User: The target is Tyrosine specific protein phosphatases domain-containing protein.

Target sequence: MTSSWPHDDILHAWWVQPGRLLAGEYPASLDAEKGARKRTALLEAGVDSIVDLTEAGERSWVGDVLEPYHEAFRAAADALGVGSPAYARHAIPDMSVIDDDGYGRIIEYIRGELDSGRVVYVHCWGGKGRTGTVVGAWLITHEALGYPAVLDRIDKLRAGTRKANEPAPENAQQRAVLRRLVVRRES

Starting binder: DVFDPNDPDESTLEGIAVVFRRALEDDPGLLSPRAQDAARRAIRLVEIGDPANYSELMRHGKTFFGSLSPELRARLVQELREEVARLRRARAAQ

This is the structural model for those sequences.
């Protein structure tokens, strides 16, 4: 049994590939100390590459612009002496999808980061909808899972987390992406 | 004890219902039909209390706040922050 993510009380996340690919929620907070704890948890797990699925200027559910965290993450990494982390935005509209080819590009980016020896954190706002769709695409591509087996796999990966009862991906449009990717792989 | 919209607890969910109901009752003319509908849907999901609905509940909250003027949004966010603090104090006293 591989170890689970031990910081779920601070930052909702789960390992897609233990020690290599972590998925979860936005690593910031309006509470600066809480935001710093979220980012420290990522750094302690070895995360040195971020794939940010949020849009620039995206707003939280209360209407505040999500606090940009990339500079704070770099500063925290510098303070711990662990080098300069990579950051890339691959924006997906909230509660929505991008074109199917776009997921292929995100997956190839993640693969490139992993092949470079980096530990990748992929996230959206809540760590469920957009993140669940990208993780599903990853699993279909790199673990050859079908549909709906990929959904069962995501449920297993998220078991025991505080958001395990919330769907990931979040909606039918997002799940339809996964069905189409399975069909495309099999053709 | 800082309000964190990304990690709502039980007091936050209860506070949503209190604040949204108050807005619907006290000054519905400041709310578009879309905001009113989102508020009612969010309140219903809070009352059901099923964690499987929390993503949908948060989406209705986002719709509600996103359809408000900046001034009204700031006021209602502050009311929510205050109500959550009140509810947390009440729970701690039990």
């Amino acid at each position: 049994m591989t170890s689970s993510w031990p910081h779920d009380d601070i930052l909702h996340a789960w390992w897609v590939q233990p020690g290599r690919l972590l998925a979860g929620e936005y690593p910031a907070s309006l509470d600066a100390e809480k935001g710093a704890r979220k980012r420290t948890a990522l750094l302690e797990a070895g995360v040195d590459s971020i794939v940010d699925l949020t849009e620039a200027g995206e707003r939280s559910w209360v209407g505040d612009v999500l606090e940009p965290y990339h500079e704070a993450f770099r500063a925290a990494a510098d303070a711990l002496g662990v080098g300069s982390p990579a950051y890339a935005r691959h924006a997906i509209p909230d509660m929505s999808v991008i074109d199917d080819d776009g997921y292929g590009r995100i997956i190839e980016y993640i693969r490139g980061e992993l092949d470079s020896g980096r530990v990748v954190y992929v996230h959206c706002w809540g760590g469920k909808g957009r993140t669940g769709t990208v993780v599903g695409a990853w699993l279909i591509t790199h673990e050859a899972l079908g549909y709906p087996a990929v959904l069962d796999r995501i449920d297993k990966l998220r078991a025991g987390t505080r958001k395990a009862n919330e769907p990931a991906p979040e909606n039918a449009q997002q799940r339809a992406v996964l069905r189409r990717l399975v069909v495309r792989r099999e053709s | 004890d800082v309000f964190d919209p990304n990690d709502p607890d039980e007091s936050t969910l209860e506070g949503i219902a209190v604040v949204f109901r108050r807005a619907l009752e006290d000054d519905p003319g400041l709310l578009s039909p879309r905001a009113q509908d989102a508020a009612r849907r969010a309140i219903r999901l809070v009352e059901i209390g099923d964690p499987a609905n929390y993503s949908e509940l948060m989406r209705h909250g986002k719709t509600f706040f996103g359809s408000l003027s900046p001034e009204l949004r700031a006021r209602l966010v502050q009311e929510l922050r205050e109500e959550v603090a009140r509810l947390r104090r009440a729970r701690a006293a039990q």

All structures and binding outcomes here are computed predictions, with no experimental measurements behind them.

What does K62->Y do in the binder's third helix?

Expert: It makes a poorer predicted binder. K62 lies against target W61 and forms a salt bridge with target D94. Tyrosine cannot supply that charge, which may explain the loss, but the mutant's placement is too uncertain to describe its contacts.

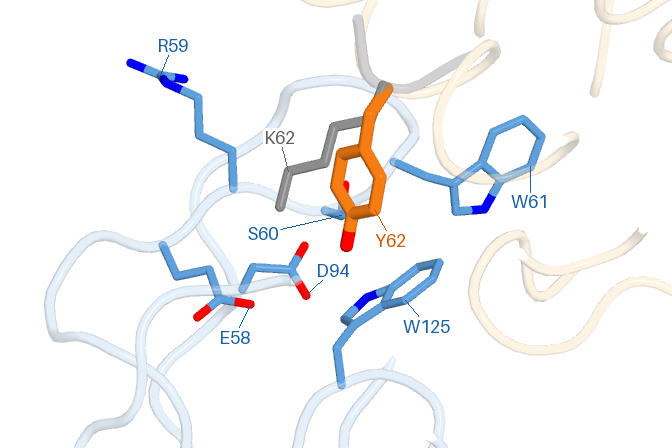
K62->Y near target W61, D94 and W125, with the old side chain gray, the new one orange and target residues blue. In every panel, a dashed line is a polar contact in that particular model; the text goes by what most predictions agree on, which may be fewer bonds.

User: What about P8->F, in the binder's opening loop?

Expert: This is a far better predicted binder and becomes the parent, the design that further substitutions build on. Proline has no consistent partner, whereas phenylalanine meets target W61, plausibly covering more of its nonpolar ring. Binder F3 gives up its own contact with that tryptophan, and binder P51 reaches target N165.

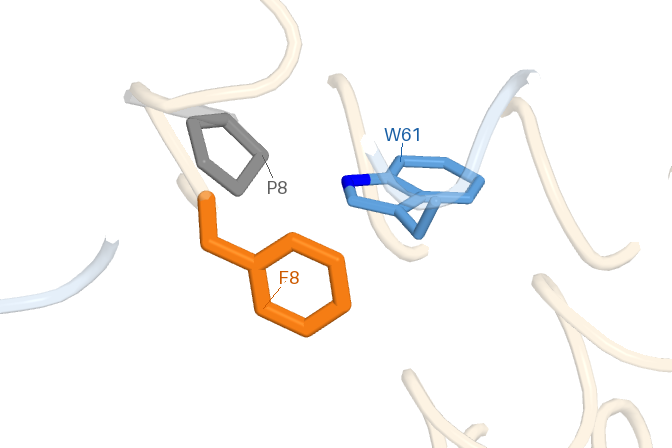
P8->F beside target W61.

User: And enlarging that ring with F8->W?

Expert: The mutant is a poorer predicted binder, so F8 stays. Both rings touch target W61, but the salt bridge from binder R81 to target D64 disappears. The extra bulk may change how the binder sits.

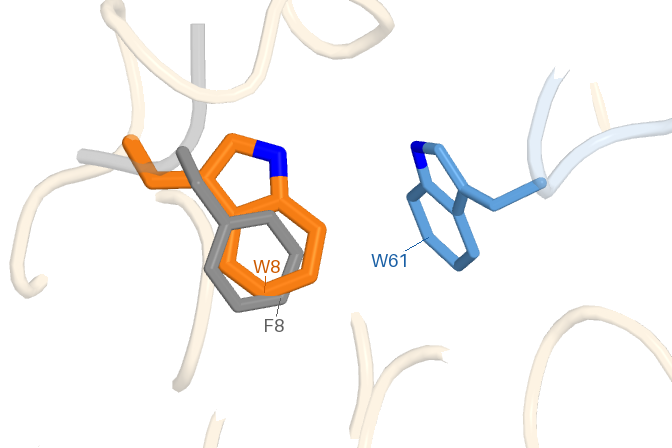
F8->W beside target W61.

User: How does R73->A in the binder's fourth helix fare?

Expert: It gives a poorer predicted binder. Arginine only grazes target V62, G63 and D64, and alanine makes no lasting contact. Such marginal interactions do not readily explain the decline.

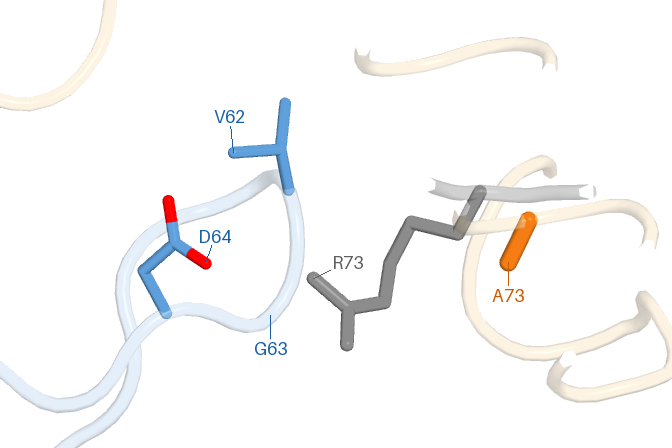
R73->A near target V62, G63 and D64.

User: What happens with N6->I in the opening loop?

Expert: Predicted binding is about the same, and the parent is kept. Asparagine rests against target W125. In a shifted pose, isoleucine touches target D9, I10, L11 and R162, while its backbone hydrogen-bonds to target E25 and R162. Binder M58 also reaches target M95, so the new contacts may offset the lost one.

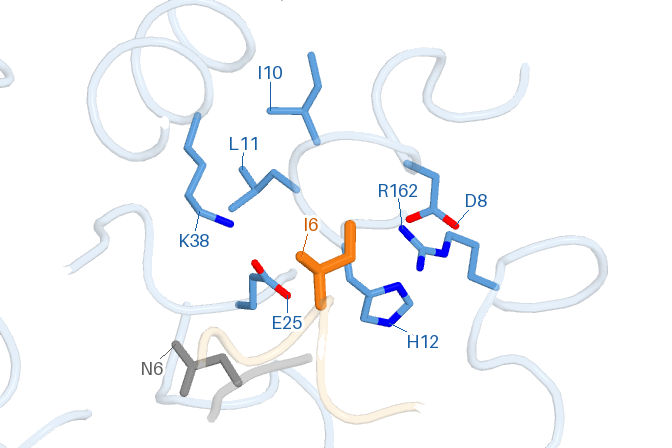
N6->I near target I10, L11, E25 and R162, with the old binder overlaid on the new pose.

User: And F65->L in the third helix?

Expert: A poorer predicted binder results. Leucine touches target W61 and V62 just as phenylalanine does, but the smaller, nonaromatic side chain probably covers them less well.

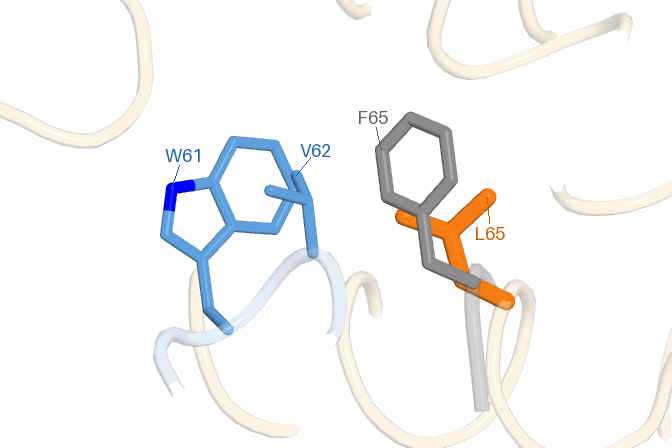
F65->L beside target W61 and V62.

User: What about F65->K?

Expert: That mutant is a far poorer predicted binder, so F65 remains. It has no reliable modelled position on the target. The likely difficulty is putting a charge where a nonpolar ring meets target W61 and V62.

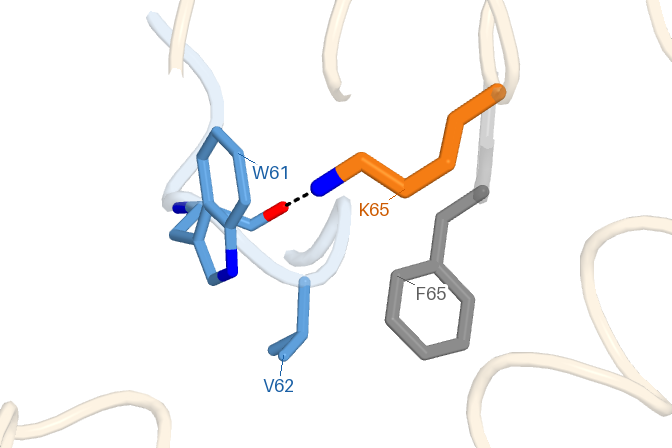
F65->K beside target W61 and V62.

User: What does L80->E do in the fourth helix?

Expert: It yields a far poorer predicted binder. Leucine touches target W61, while glutamate finds no stable partner. Binder K62 gains a hydrogen bond to the backbone of target R59, but binder R73 comes close to that arginine's like charge, and binder P51 leaves target N165. An acid in this nonpolar spot may disturb the helix packing.

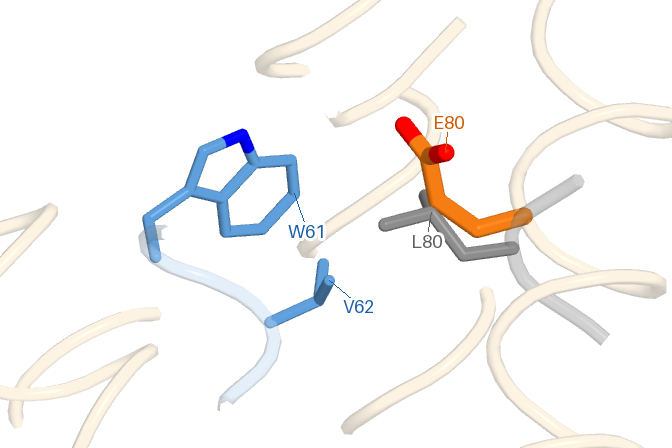
L80->E near target W61 and V62.

User: And V77->I, in the same helix?

Expert: It is a comparable predicted binder and is not carried forward. Either side chain contacts target V62, suggesting room for an extra carbon but little to gain from it. Binder L80 loses contact with target W61.

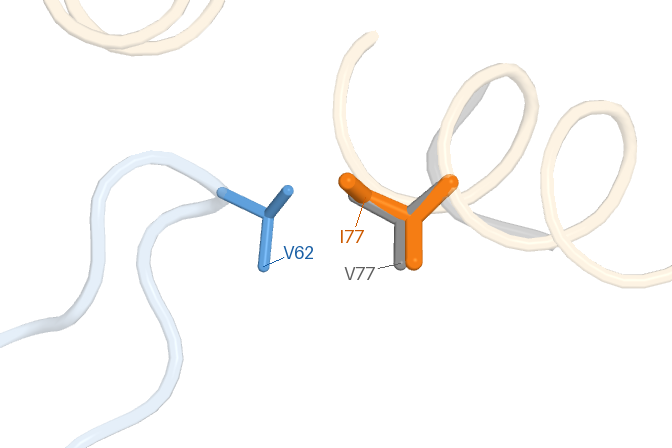
V77->I beside target V62.

User: How does M58->R in the third helix turn out?

Expert: This mutant is a better predicted binder and becomes the parent, with F8 retained. Arginine keeps methionine's contacts with target W61 and W125, adds target M95, and forms salt bridges with target D94 and E170. Its long stem seems to suit the nonpolar residues while its charged tip reaches the acids. Elsewhere, binder D7 trades its salt bridge with target K34 for one with target K163, and binder L80 leaves target W61.

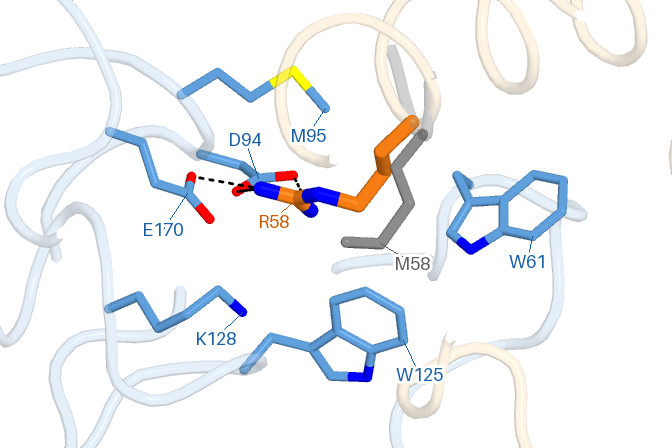
M58->R among target W61, D94, M95, W125 and E170.

User: What about I16->D in the first helix?

Expert: The result is a far poorer predicted binder. Aspartate still touches target W61, as isoleucine does, but shielding its charge from water is probably costly. Binder N6 also loses hydrogen bonds to target E25 and K163, and binder P5 exchanges target W125 for S60. A new hydrogen bond from binder D4 to target S29 apparently does not compensate.

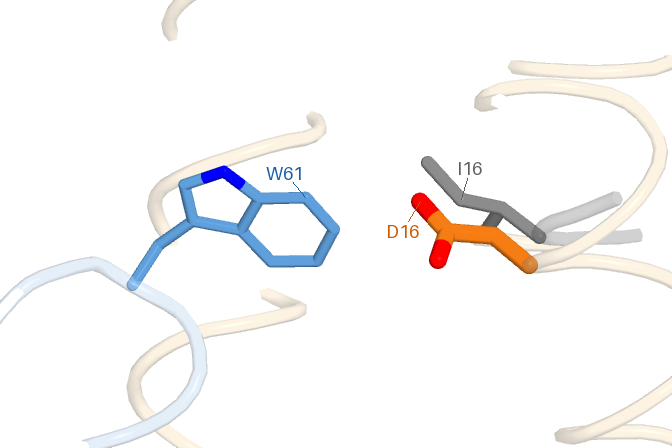
I16->D beside target W61.

User: And R59->K in the binder's third helix?

Expert: Predicted binding hardly changes, and the parent stands. Both residues lie against target M95, presumably through their similar hydrocarbon stems.

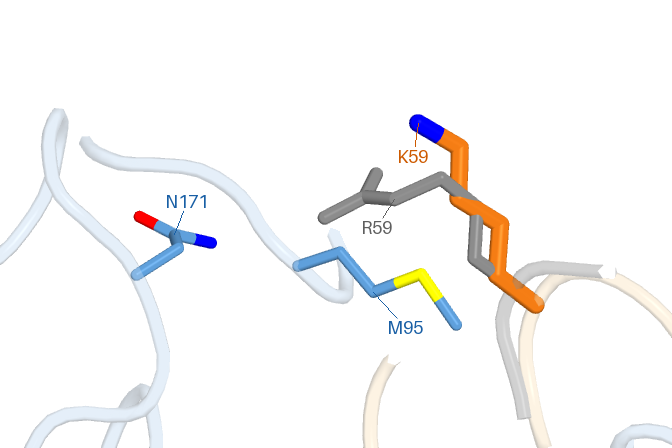
Binder R59->K near target M95 and N171.

User: What does N6->H do in the opening loop?

Expert: It makes a similar predicted binder, so N6 stays. In this parent, asparagine touches target W125 and hydrogen-bonds with target E25, W125 and K163, partly through backbone atoms. Histidine instead lies against target D9, I10, L11 and R162, with hydrogen bonds to target D9, E25 and R162. Binder P5 leaves target W61 and V62, while binder D1 and V2 gain hydrogen bonds. The loop appears to have several workable arrangements.

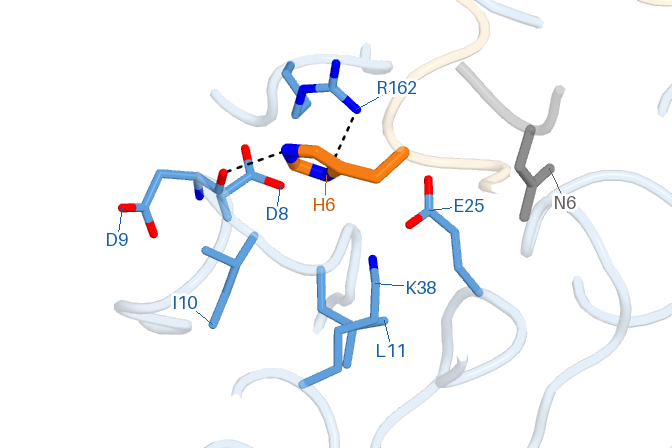
N6->H near target D9, I10, L11, E25 and R162, with the old binder overlaid on the new pose.

User: How about S55->F in the third helix?

Expert: As a predicted binder it is about level with the parent, which is kept. Serine's hydrogen bond to target E170 gives way to ring contacts with target M95, E170 and N171. The binder's loop gains contacts with target S29 and L30, but its P5 leaves target W61 and V62. These gains and losses may cancel.

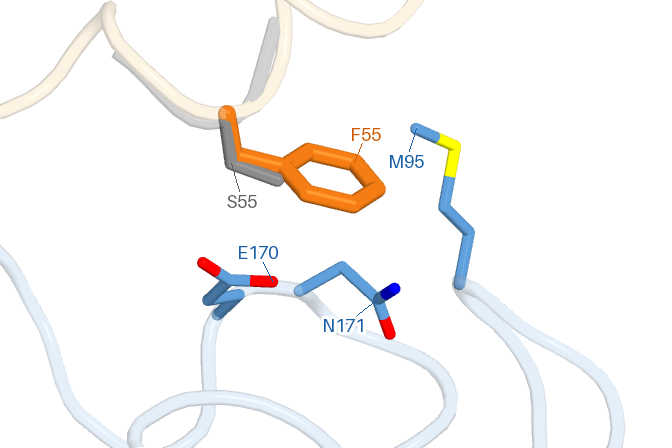
S55->F near target M95, E170 and N171.

User: And F8->T in the opening loop?

Expert: This is a poorer predicted binder. Threonine hydrogen-bonds to target E166 but gives up phenylalanine's contact with target W61, and binder D7 loses its salt bridges to target R162 and K163. The phenyl ring may help position the loop as well as cover the tryptophan.

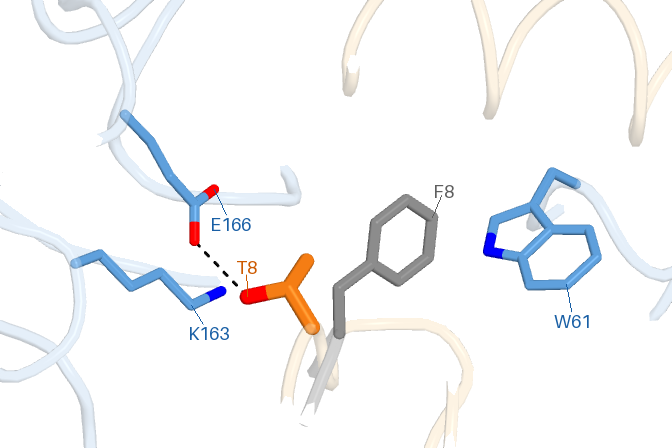
F8->T near target W61, K163 and E166.

User: What happens with R58->F in the third helix?

Expert: It produces a poorer predicted binder, so R58 stays. Phenylalanine still touches target W61 and W125, but loses target M95 and the salt bridges to target D94 and E170. Binder P5 also leaves target W61 and V62. Since methionine trails arginine too, nonpolar contact alone seems less useful here than contact combined with positive charge.

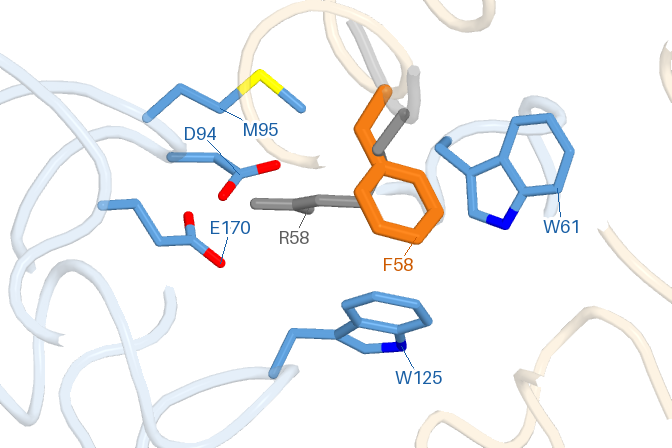
R58->F among target W61, D94, M95, W125 and E170.

User: Which design comes out best, and what does this target want from a binder?

Expert: The best design carries P8->F and M58->R. It is a far better predicted binder than the starting design, with a confidently modelled interface.

Final binder: DVFDPNDFDESTLEGIAVVFRRALEDDPGLLSPRAQDAARRAIRLVEIGDPANYSELRRHGKTFFGSLSPELRARLVQELREEVARLRRARAAQ

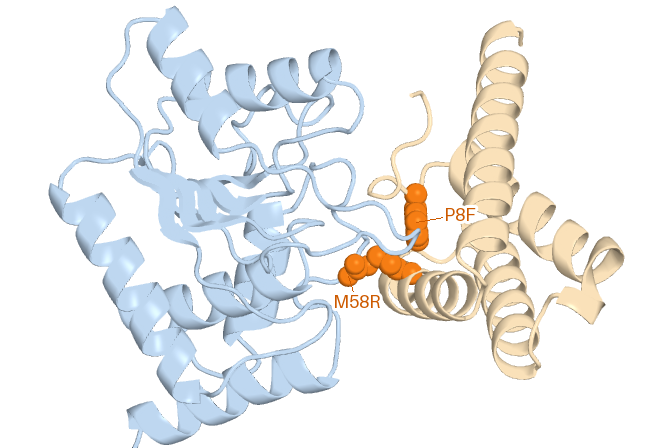
The final complex, with the target pale blue, the binder pale orange and the side chains from P8->F and M58->R as orange spheres.

The predictions favor surrounding target W61 and neighboring V62 with well-fitted nonpolar side chains. On the binder, that means phenylalanine at 8 and 65 and isoleucine at 16. Shape appears to matter, since tryptophan at 8 and leucine at 65 keep the same partners yet fare worse.

Beside that patch, they favor long, positively charged side chains: binder R58 and K62 touch target W61 while pairing with target D94, and R58 also pairs with target E170. Further salt bridges join binder D4, D7 and R81 to opposite charges on the target. Binder R73 is worth keeping, although its role is unclear.

Binder positions 6, 55, 59 and 77 accept the substitutions tried without clear benefit. The predictions argue against replacing the positive charges at binder 58 and 62 with aromatic rings, and most strongly against an acid at binder 16 or 80 or a lysine at 65.